Side-chain recognition between a minibinder and DNA protection during starvation protein

The site on DNA protection during starvation protein posed a problem of mixed chemistry. Acidic and basic groups lay among prolines, leucines and small polar residues, spread over helices and loops. A partner for such a surface has to cover nonpolar atoms while compensating any polar group that it takes out of water. The partner here was a helical minibinder of 87 residues.

Target sequence: MTDSKTAPKKSAPPKGGADPEVASGVSQFLTPVVHELTVLAVNGKQAHWNVRGRDFLEVHEFLDTVVDHAQEWADLAAERVVALGLPIDARLSTIAKQTEAVDPKAGFKQSDETIADVVAQIDVATQKVNAAIEGLEDLDPASQDVAIEIRQGLDKDRWFLAAHTSVE

Starting binder sequence: SLAAEKAELARLQKRLARLYSLEAKLKTILADLQAKITPLEGSGTDEYKGLKSEYAKHADELSLLQLVIIYVKGNIVDQKAEVKAAQ

This is the structural model for those sequences.
């Protein structure tokens, strides 16, 4: 067992706060989740204000539940990153540049179209959550658990929205 | 055993590939921040100060990540020797 002055054997990285690989990885996987959940909250509120037609009250009110959830989950993901010592850039201009979500068309919209638009927003957020679940699996189980919780919540909200779709 | 030493080498190589991926994305983040900072040089605005602070945090992150890469590369060199010794 010989000590190498240029390459330490089987040693941990330098100490000081969170493991740099963990912190960097958690930030890189969860920041897109924060961005897309923030977009979901903003576009969900847009939908909440502009929905009309069939089942208006139920859809109008449930969209606020989706917005509240998205805000809570964005906070959960963001706070995990900052707890590991790295900042979150979730300013509006940054999110607008980074998001993969497609803006819904402006104006009043019928319930079925509104639901489809918000489900599409949920699906964009879910793609980033899935990437985080996969990328964090062997890196940080505690942060993976955050992403798994968010995924379960997104699946439930998607289900509830899709069940409002008028099929008759 | 040879099988155990090969498995450990594969684990270290997978870790190094992940570290390089994180490093590459972090360098992109720093380049994007620099592009926002450059037109604000000398302004003294709160926006400039905030961007500089964010840049400093990610620059520190990069430095620490690069040190981890050095350590893992050294461990890979040592583990290749263990595989050879087990053959």
């Amino acid at each position: 067992m010989t000590d190498s002055k240029t390459a330490p054997k089987k040693s941990a990285p330098p100490k000081g706060g969170a493991d740099p690989e963990v912190a960097s990885g958690v930030s890189q996987f969860l920041t897109p989740v924060v961005h897309e959940l923030t977009v979901l909250a903003v576009n969900g509120k847009q939908a909440h204000w502009n929905v009309r037609g069939r089942d208006f009250l139920e859809v109008h009110e449930f969209l606020d539940t989706v917005v509240d959830h998205a805000q809570e989950w964005a906070d959960l993901a963001a706070e995990r990153v900052v707890a590991l010592g790295l900042p979150i850039d979730a300013r509006l201009s940054t999110i607008a540049k980074q998001t993969e979500a497609v803006d819904p068309k402006a104006g009043f919209k019928q319930s079925d179209e509104t639901i489809a638009d918000v489900v599409a927003q949920i699906d964009v957020a879910t793609q980033k959550v899935n990437a985080a679940i996969e990328g964090l699996e062997d890196l940080d189980p505690a942060s993976q658990d955050v992403a798994i919780e968010i995924r379960q919540g997104l699946d439930k909200d998607r289900w509830f929205l899709a069940a409002h779709t008028s099929v008759e | 055993s040879l099988a155990a030493e090969k498995a450990e080498l594969a684990r270290l190589q997978k870790r190094l590939a992940r570290l390089y991926s994180l490093e590459a994305k972090l360098k992109t983040i720093l380049a994007d921040l620099q592009a926002k900072i450059t037109p604000l040089e000398g302004s003294g605005t709160d926006e400039y100060k905030g961007l500089k602070s964010e840049y400093a945090k990610h620059a520190d992150e990069l430095s620490l990540l690069q040190l981890v890469i050095i350590y893992v590369k050294g461990n890979i060199v040592d583990q290749k020797a263990e595989v050879k010794a087990a053959q």

All structures were modelled, and computation rather than experiment decided whether a swap strengthened binding, weakened it or left it alone. Every swap was in the binder, and each round was built on and compared with the best design so far.

Round 1. G74N left predicted binding about the same, and the starting design was retained. Neither glycine nor asparagine at this position in the binder's second helix made a lasting contact with the target, so the added amide apparently had nothing to recognize.

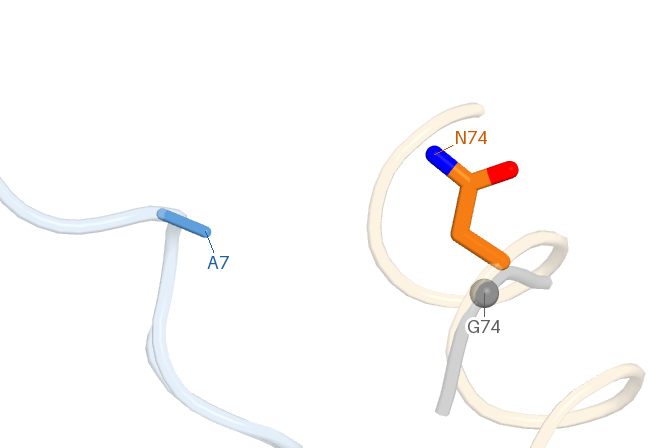
G74N near target residue A7, with the old side chain in gray, the new one in orange and the target in blue. Here and below, any dashes link polar atoms that lie close in one sampled model; the description keeps to bonds found in a majority of the models.

Round 2. E61V was predicted to boost binding and was carried forward. The glutamate, in the second helix, had hydrogen-bonded to target S24 and rested against S24 and L86. Valine gave up that bond and lay against target P20 and L86. A compact hydrocarbon probably suited these nonpolar neighbors better than a carboxylate, which is costly to strip of water. Elsewhere, binder L22 reached target E21, binder L26 met target S24, and binder K36 paired with target D89, while binder E54 lost its salt bridge to target R91.

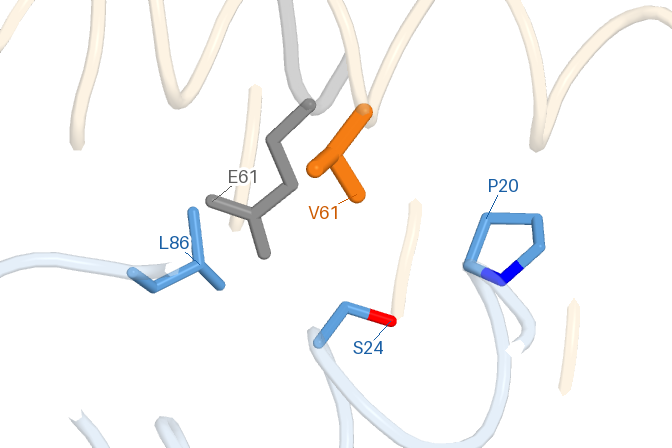
E61V with target residues P20, S24 and L86.

Round 3. L64R was superior by the score and joined the design. Leucine at this second-helix position had leaned on target P20. Arginine preserved that contact and added a hydrogen bond to the backbone of target A18. Its aliphatic stem and polar tip plausibly served both needs of a proline ring set beside an accessible backbone. The gain came although binder K36 lost its salt bridge to target D89.

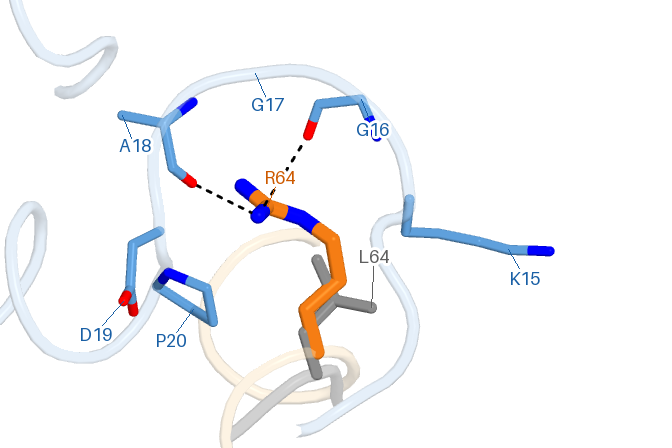
L64R beside the target stretch from K15 to P20.

Round 4. For K25G the predicted effect was positive, and the swap was kept. Lysine in the first helix had lain against target Q28, whereas glycine only grazed it, and binder Y71 lost a contact with target K10. These changes did not explain the improvement, particularly as glycine usually destabilizes a helix.

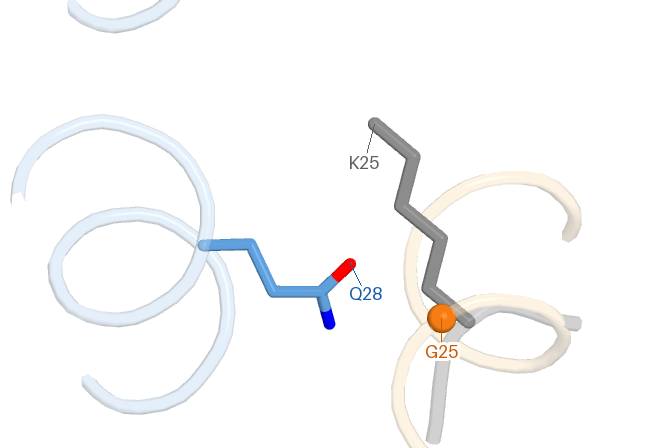
K25G with target residue Q28.

Round 5. L67A was neutral by the score and was not adopted. Neither residue at this second-helix position engaged the target consistently, so shortening the side chain seemed to remove nothing from the interface.

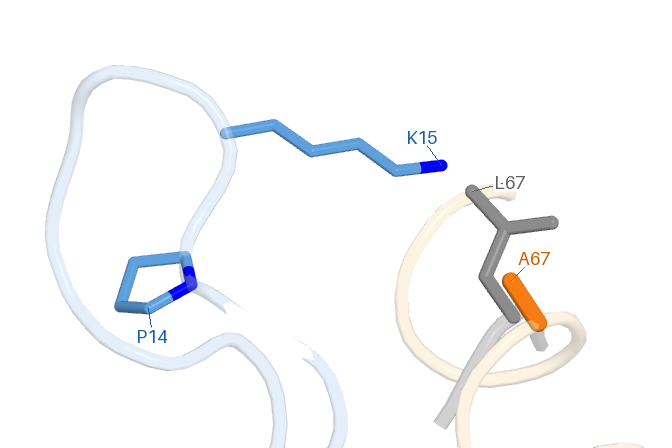
L67A near target residues P14 and K15.

Round 6. L67Y made no appreciable difference to predicted binding, and leucine stayed. Even the longer aromatic side chain found no stable partner on the target, which suggested that size mattered little here.

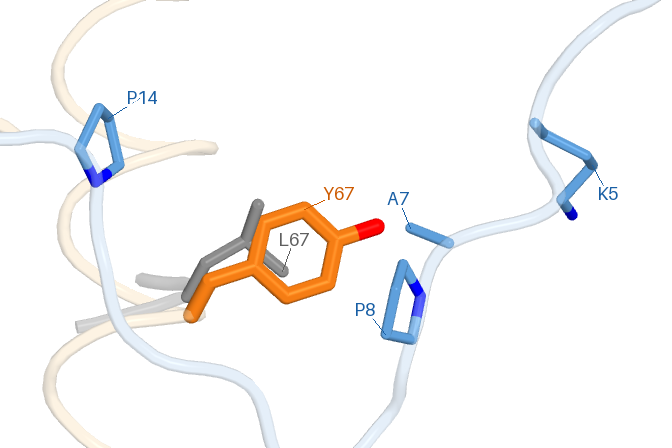
L67Y near target residues K5, A7, P8 and P14.

Round 7. L26E/K36E/E54M was predicted to boost binding and became the best design so far. In the first helix, E26 kept the contact that leucine had made with target S24 and added a hydrogen bond to it. Binder K36, by then paired again with target D89, had also sat near the like charge of target R91. Glutamate reversed the arrangement, bridging to R91 while lying near D89. In the second helix, E54 had touched target P87 with its charge close to target D89, whereas uncharged methionine nestled against both. Binder V61 also gained contact with target S24, and binder H58 left target P87. The new hydrogen bond and the relief of repulsion at position 54 were plausible contributors, but no swap was tested alone.

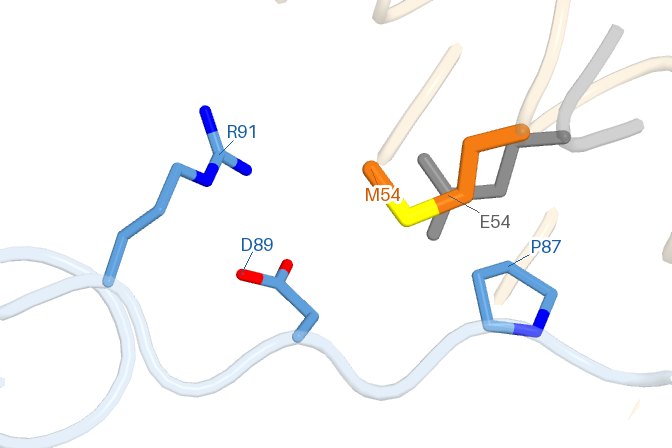
E54M with target residues P87, D89 and R91.

Round 8. E82V had essentially no predicted effect and was set aside. The glutamate, late in the second helix, had only brushed target S4, and valine made no persistent contact, so little appeared to be at stake.

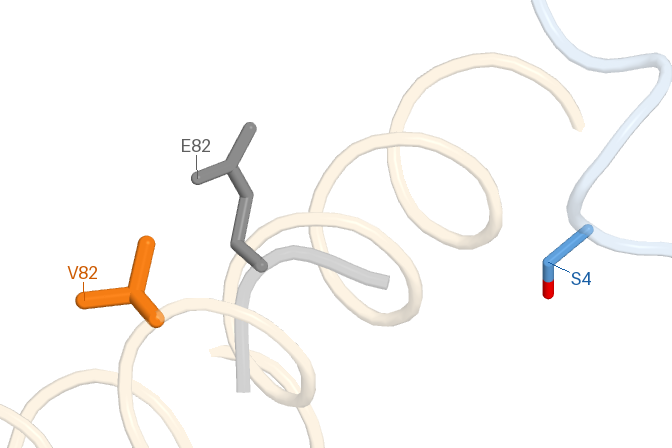
E82V with target residue S4.

Round 9. L65P was far inferior by the score and was rejected. Leucine had covered target P20 and E21, and proline held on to neither. Binder L22 also lost target E21, and binder R64 lost its hydrogen bond to target A18, although binder Y71 picked up target K10. Proline lacks the amide hydrogen that a helix needs, so distortion of the second helix may have compounded the loss of nonpolar contact.

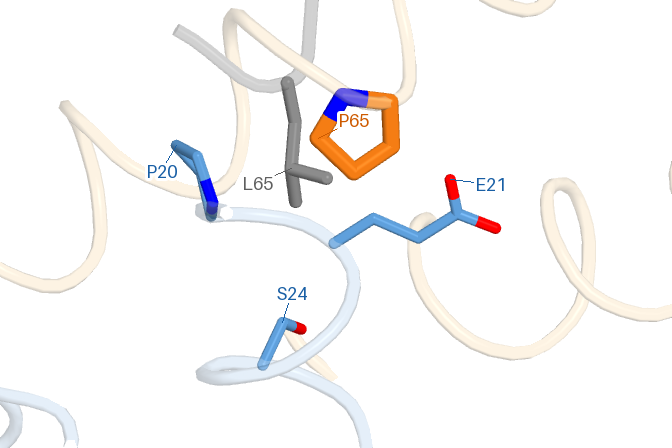
L65P with target residues P20, E21 and S24.

Round 10. With N75T, predicted binding held level, and asparagine was retained. It had skimmed target K10 and S11 from the second helix, while threonine skimmed only K10. Such marginal contacts probably contributed little.

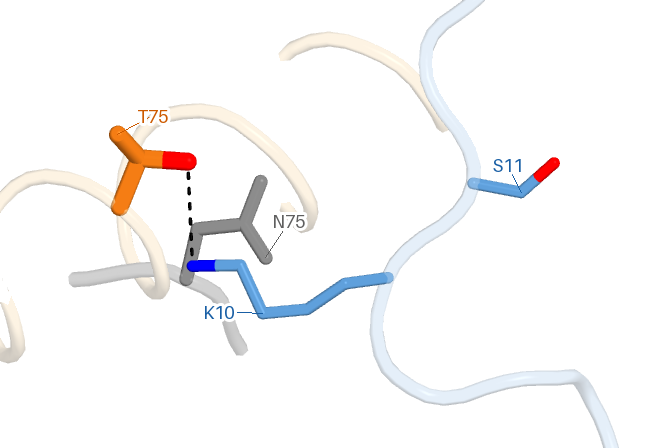
N75T with target residues K10 and S11.

Round 11. K14N was about equal by the score and was not carried forward. Lysine in the first helix had formed a salt bridge with target D138, and asparagine supplied no replacement contact. The ion pair thus seemed dispensable, as often happens when water competes well for both charges.

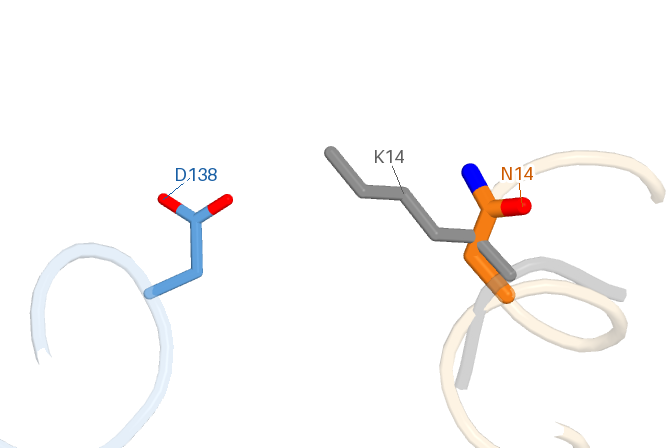
K14N with target residue D138.

Round 12. Q79N neither boosted nor diminished predicted binding, so glutamine remained. Its faint contact with target K9, made from the second helix, disappeared with the shorter amide at no evident cost.

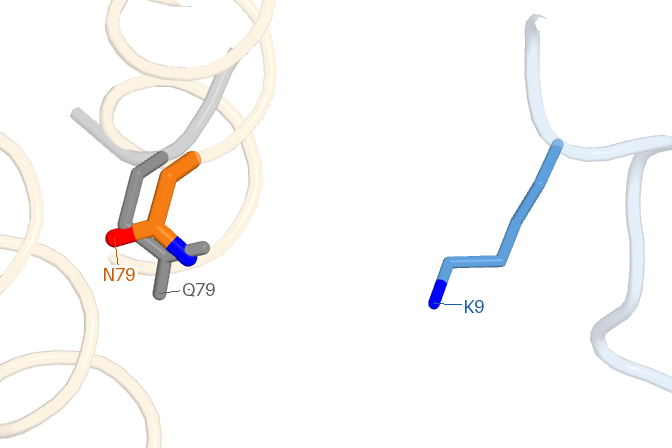
Q79N with target residue K9.

Round 13. The predicted effect of Y71F/N75Q/Q79D was neutral, and none of these second-helix swaps was kept. Phenylalanine lay against target S11 and A12 just as tyrosine had, suggesting that the hydroxyl was unnecessary there. Position 75 exchanged glancing contacts with target K10 and S11 for one with K9. Binder D79 formed no lasting pair with target K9 despite their opposite charges.

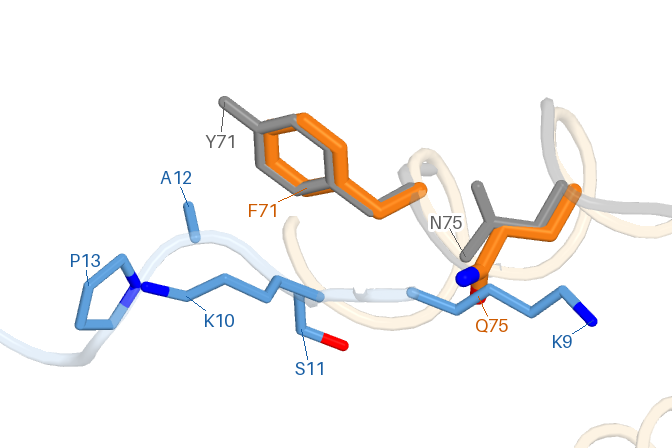
Y71F/N75Q with target residues K9, K10, S11, A12 and P13.

Round 14. L22A was predicted to diminish binding and was discarded. From the first helix, leucine had spread across target E21, S24 and G25. Alanine retained only the backbone hydrogen bond with target Q28, and binder R18 lost its contact with target L139. Because glycine has no side chain, target G25 probably left a hollow that leucine could fill and a methyl group could not.

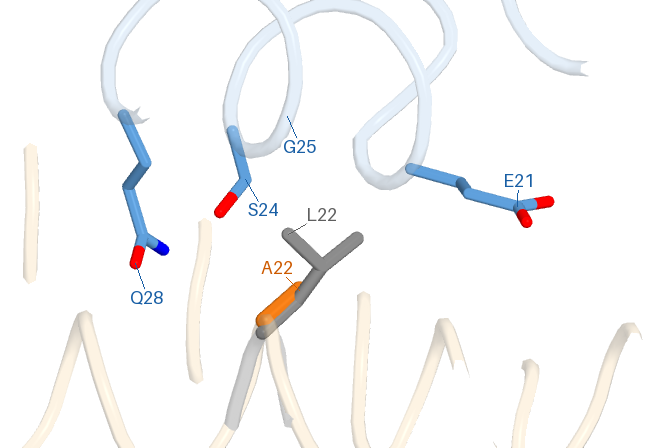
L22A with target residues E21, S24, G25 and Q28.

Round 15. For L22D/E26S/H58V the predicted effect was strongly negative, and the best design so far stood. Aspartate made only fleeting contact with target E21, S24, G25 and Q28. Serine lost the hydrogen bond to target S24, and valine, in the second helix, scarcely reached target L86, on which histidine had rested. Binder K14, R18 and L65 also parted from target D138, L139 and P20, respectively. A charge in place of the fitted leucine was a likely cause, given round 14, but the three swaps could not be separated.

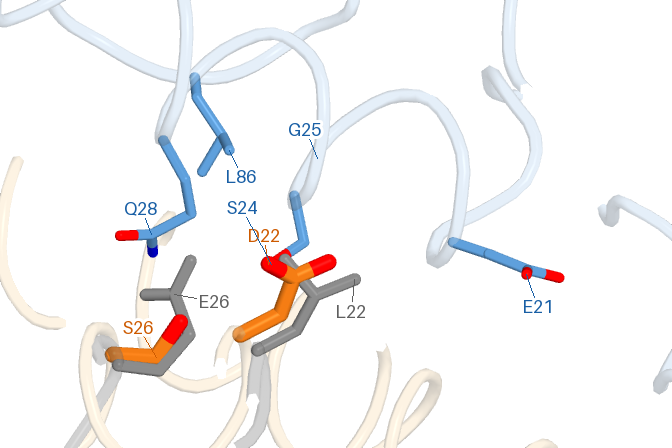
L22D/E26S with target residues E21, S24, G25, Q28 and L86.

Round 16. Q79M left predicted binding much as it was and was not taken up. Methionine lost glutamine's light touch on target K9 and found no other partner. Binder V68 gained a contact with target P13, without apparent benefit.

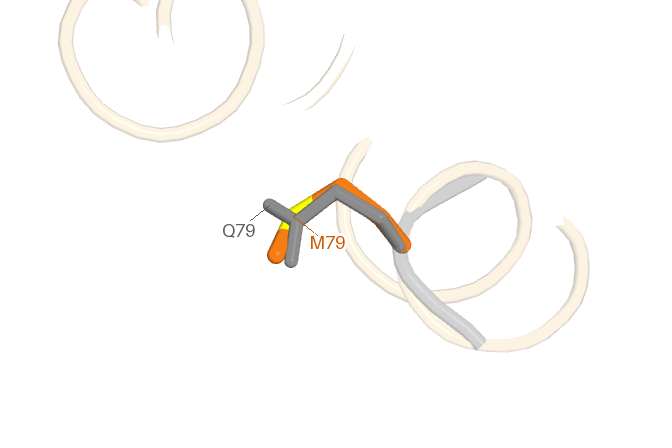
Q79M, with the old binder laid onto the new pose and no target residue near enough to be drawn.

Round 17. Q79H was comparable by the score, and glutamine was kept. Histidine did not preserve the weak contact with target K9, while binder Y71 gained one with target K10. Like the other variants at position 79, it suggested that this side chain had little part in recognition.

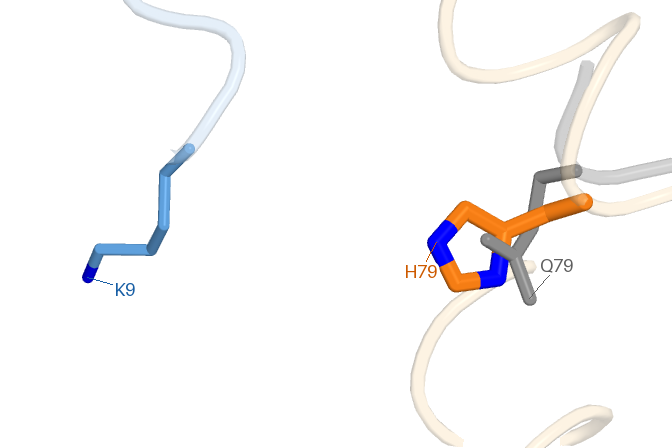
Q79H with target residue K9.

The best design overall was that of round 7, carrying K25G/L26E/K36E/E54M/E61V/L64R. It was far superior to the start by the score, and its interface was modelled with confidence.

Final binder sequence: SLAAEKAELARLQKRLARLYSLEAGEKTILADLQAEITPLEGSGTDEYKGLKSMYAKHADVLSRLQLVIIYVKGNIVDQKAEVKAAQ

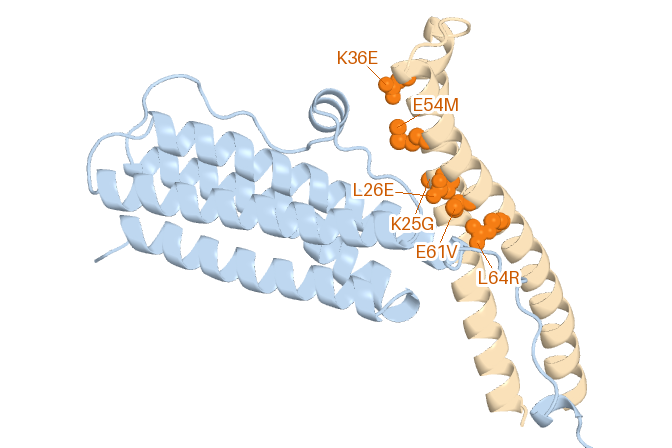
The final complex, with the target in pale blue, the binder in pale orange and the side chains that differ from the start as orange spheres.

The predictions favored a nonpolar center with polar partners around it. The center called for leucine at binder position 22 over target E21, S24 and G25, leucine at 65 over target P20 and E21, and a compact hydrophobic residue at 61 against target S24 and L86. Arginine at 64 combined contact with target P20 and a hydrogen bond to the target backbone. Glutamates at 26 and 36, facing target S24 and R91, were favored as a set with methionine at 54, beside target P87 and D89. Glycine was preferred to lysine at 25 for reasons that remained unclear. Binder R15 and R18 formed salt bridges with target E21, although neither was varied.

The swaps tried at binder positions 14, 67, 71, 74, 75, 79 and 82 made little predicted difference. What the predictions argued against was shrinking binder L22, placing proline at 65, and combining a charge at 22 with shorter side chains at 26 and 58.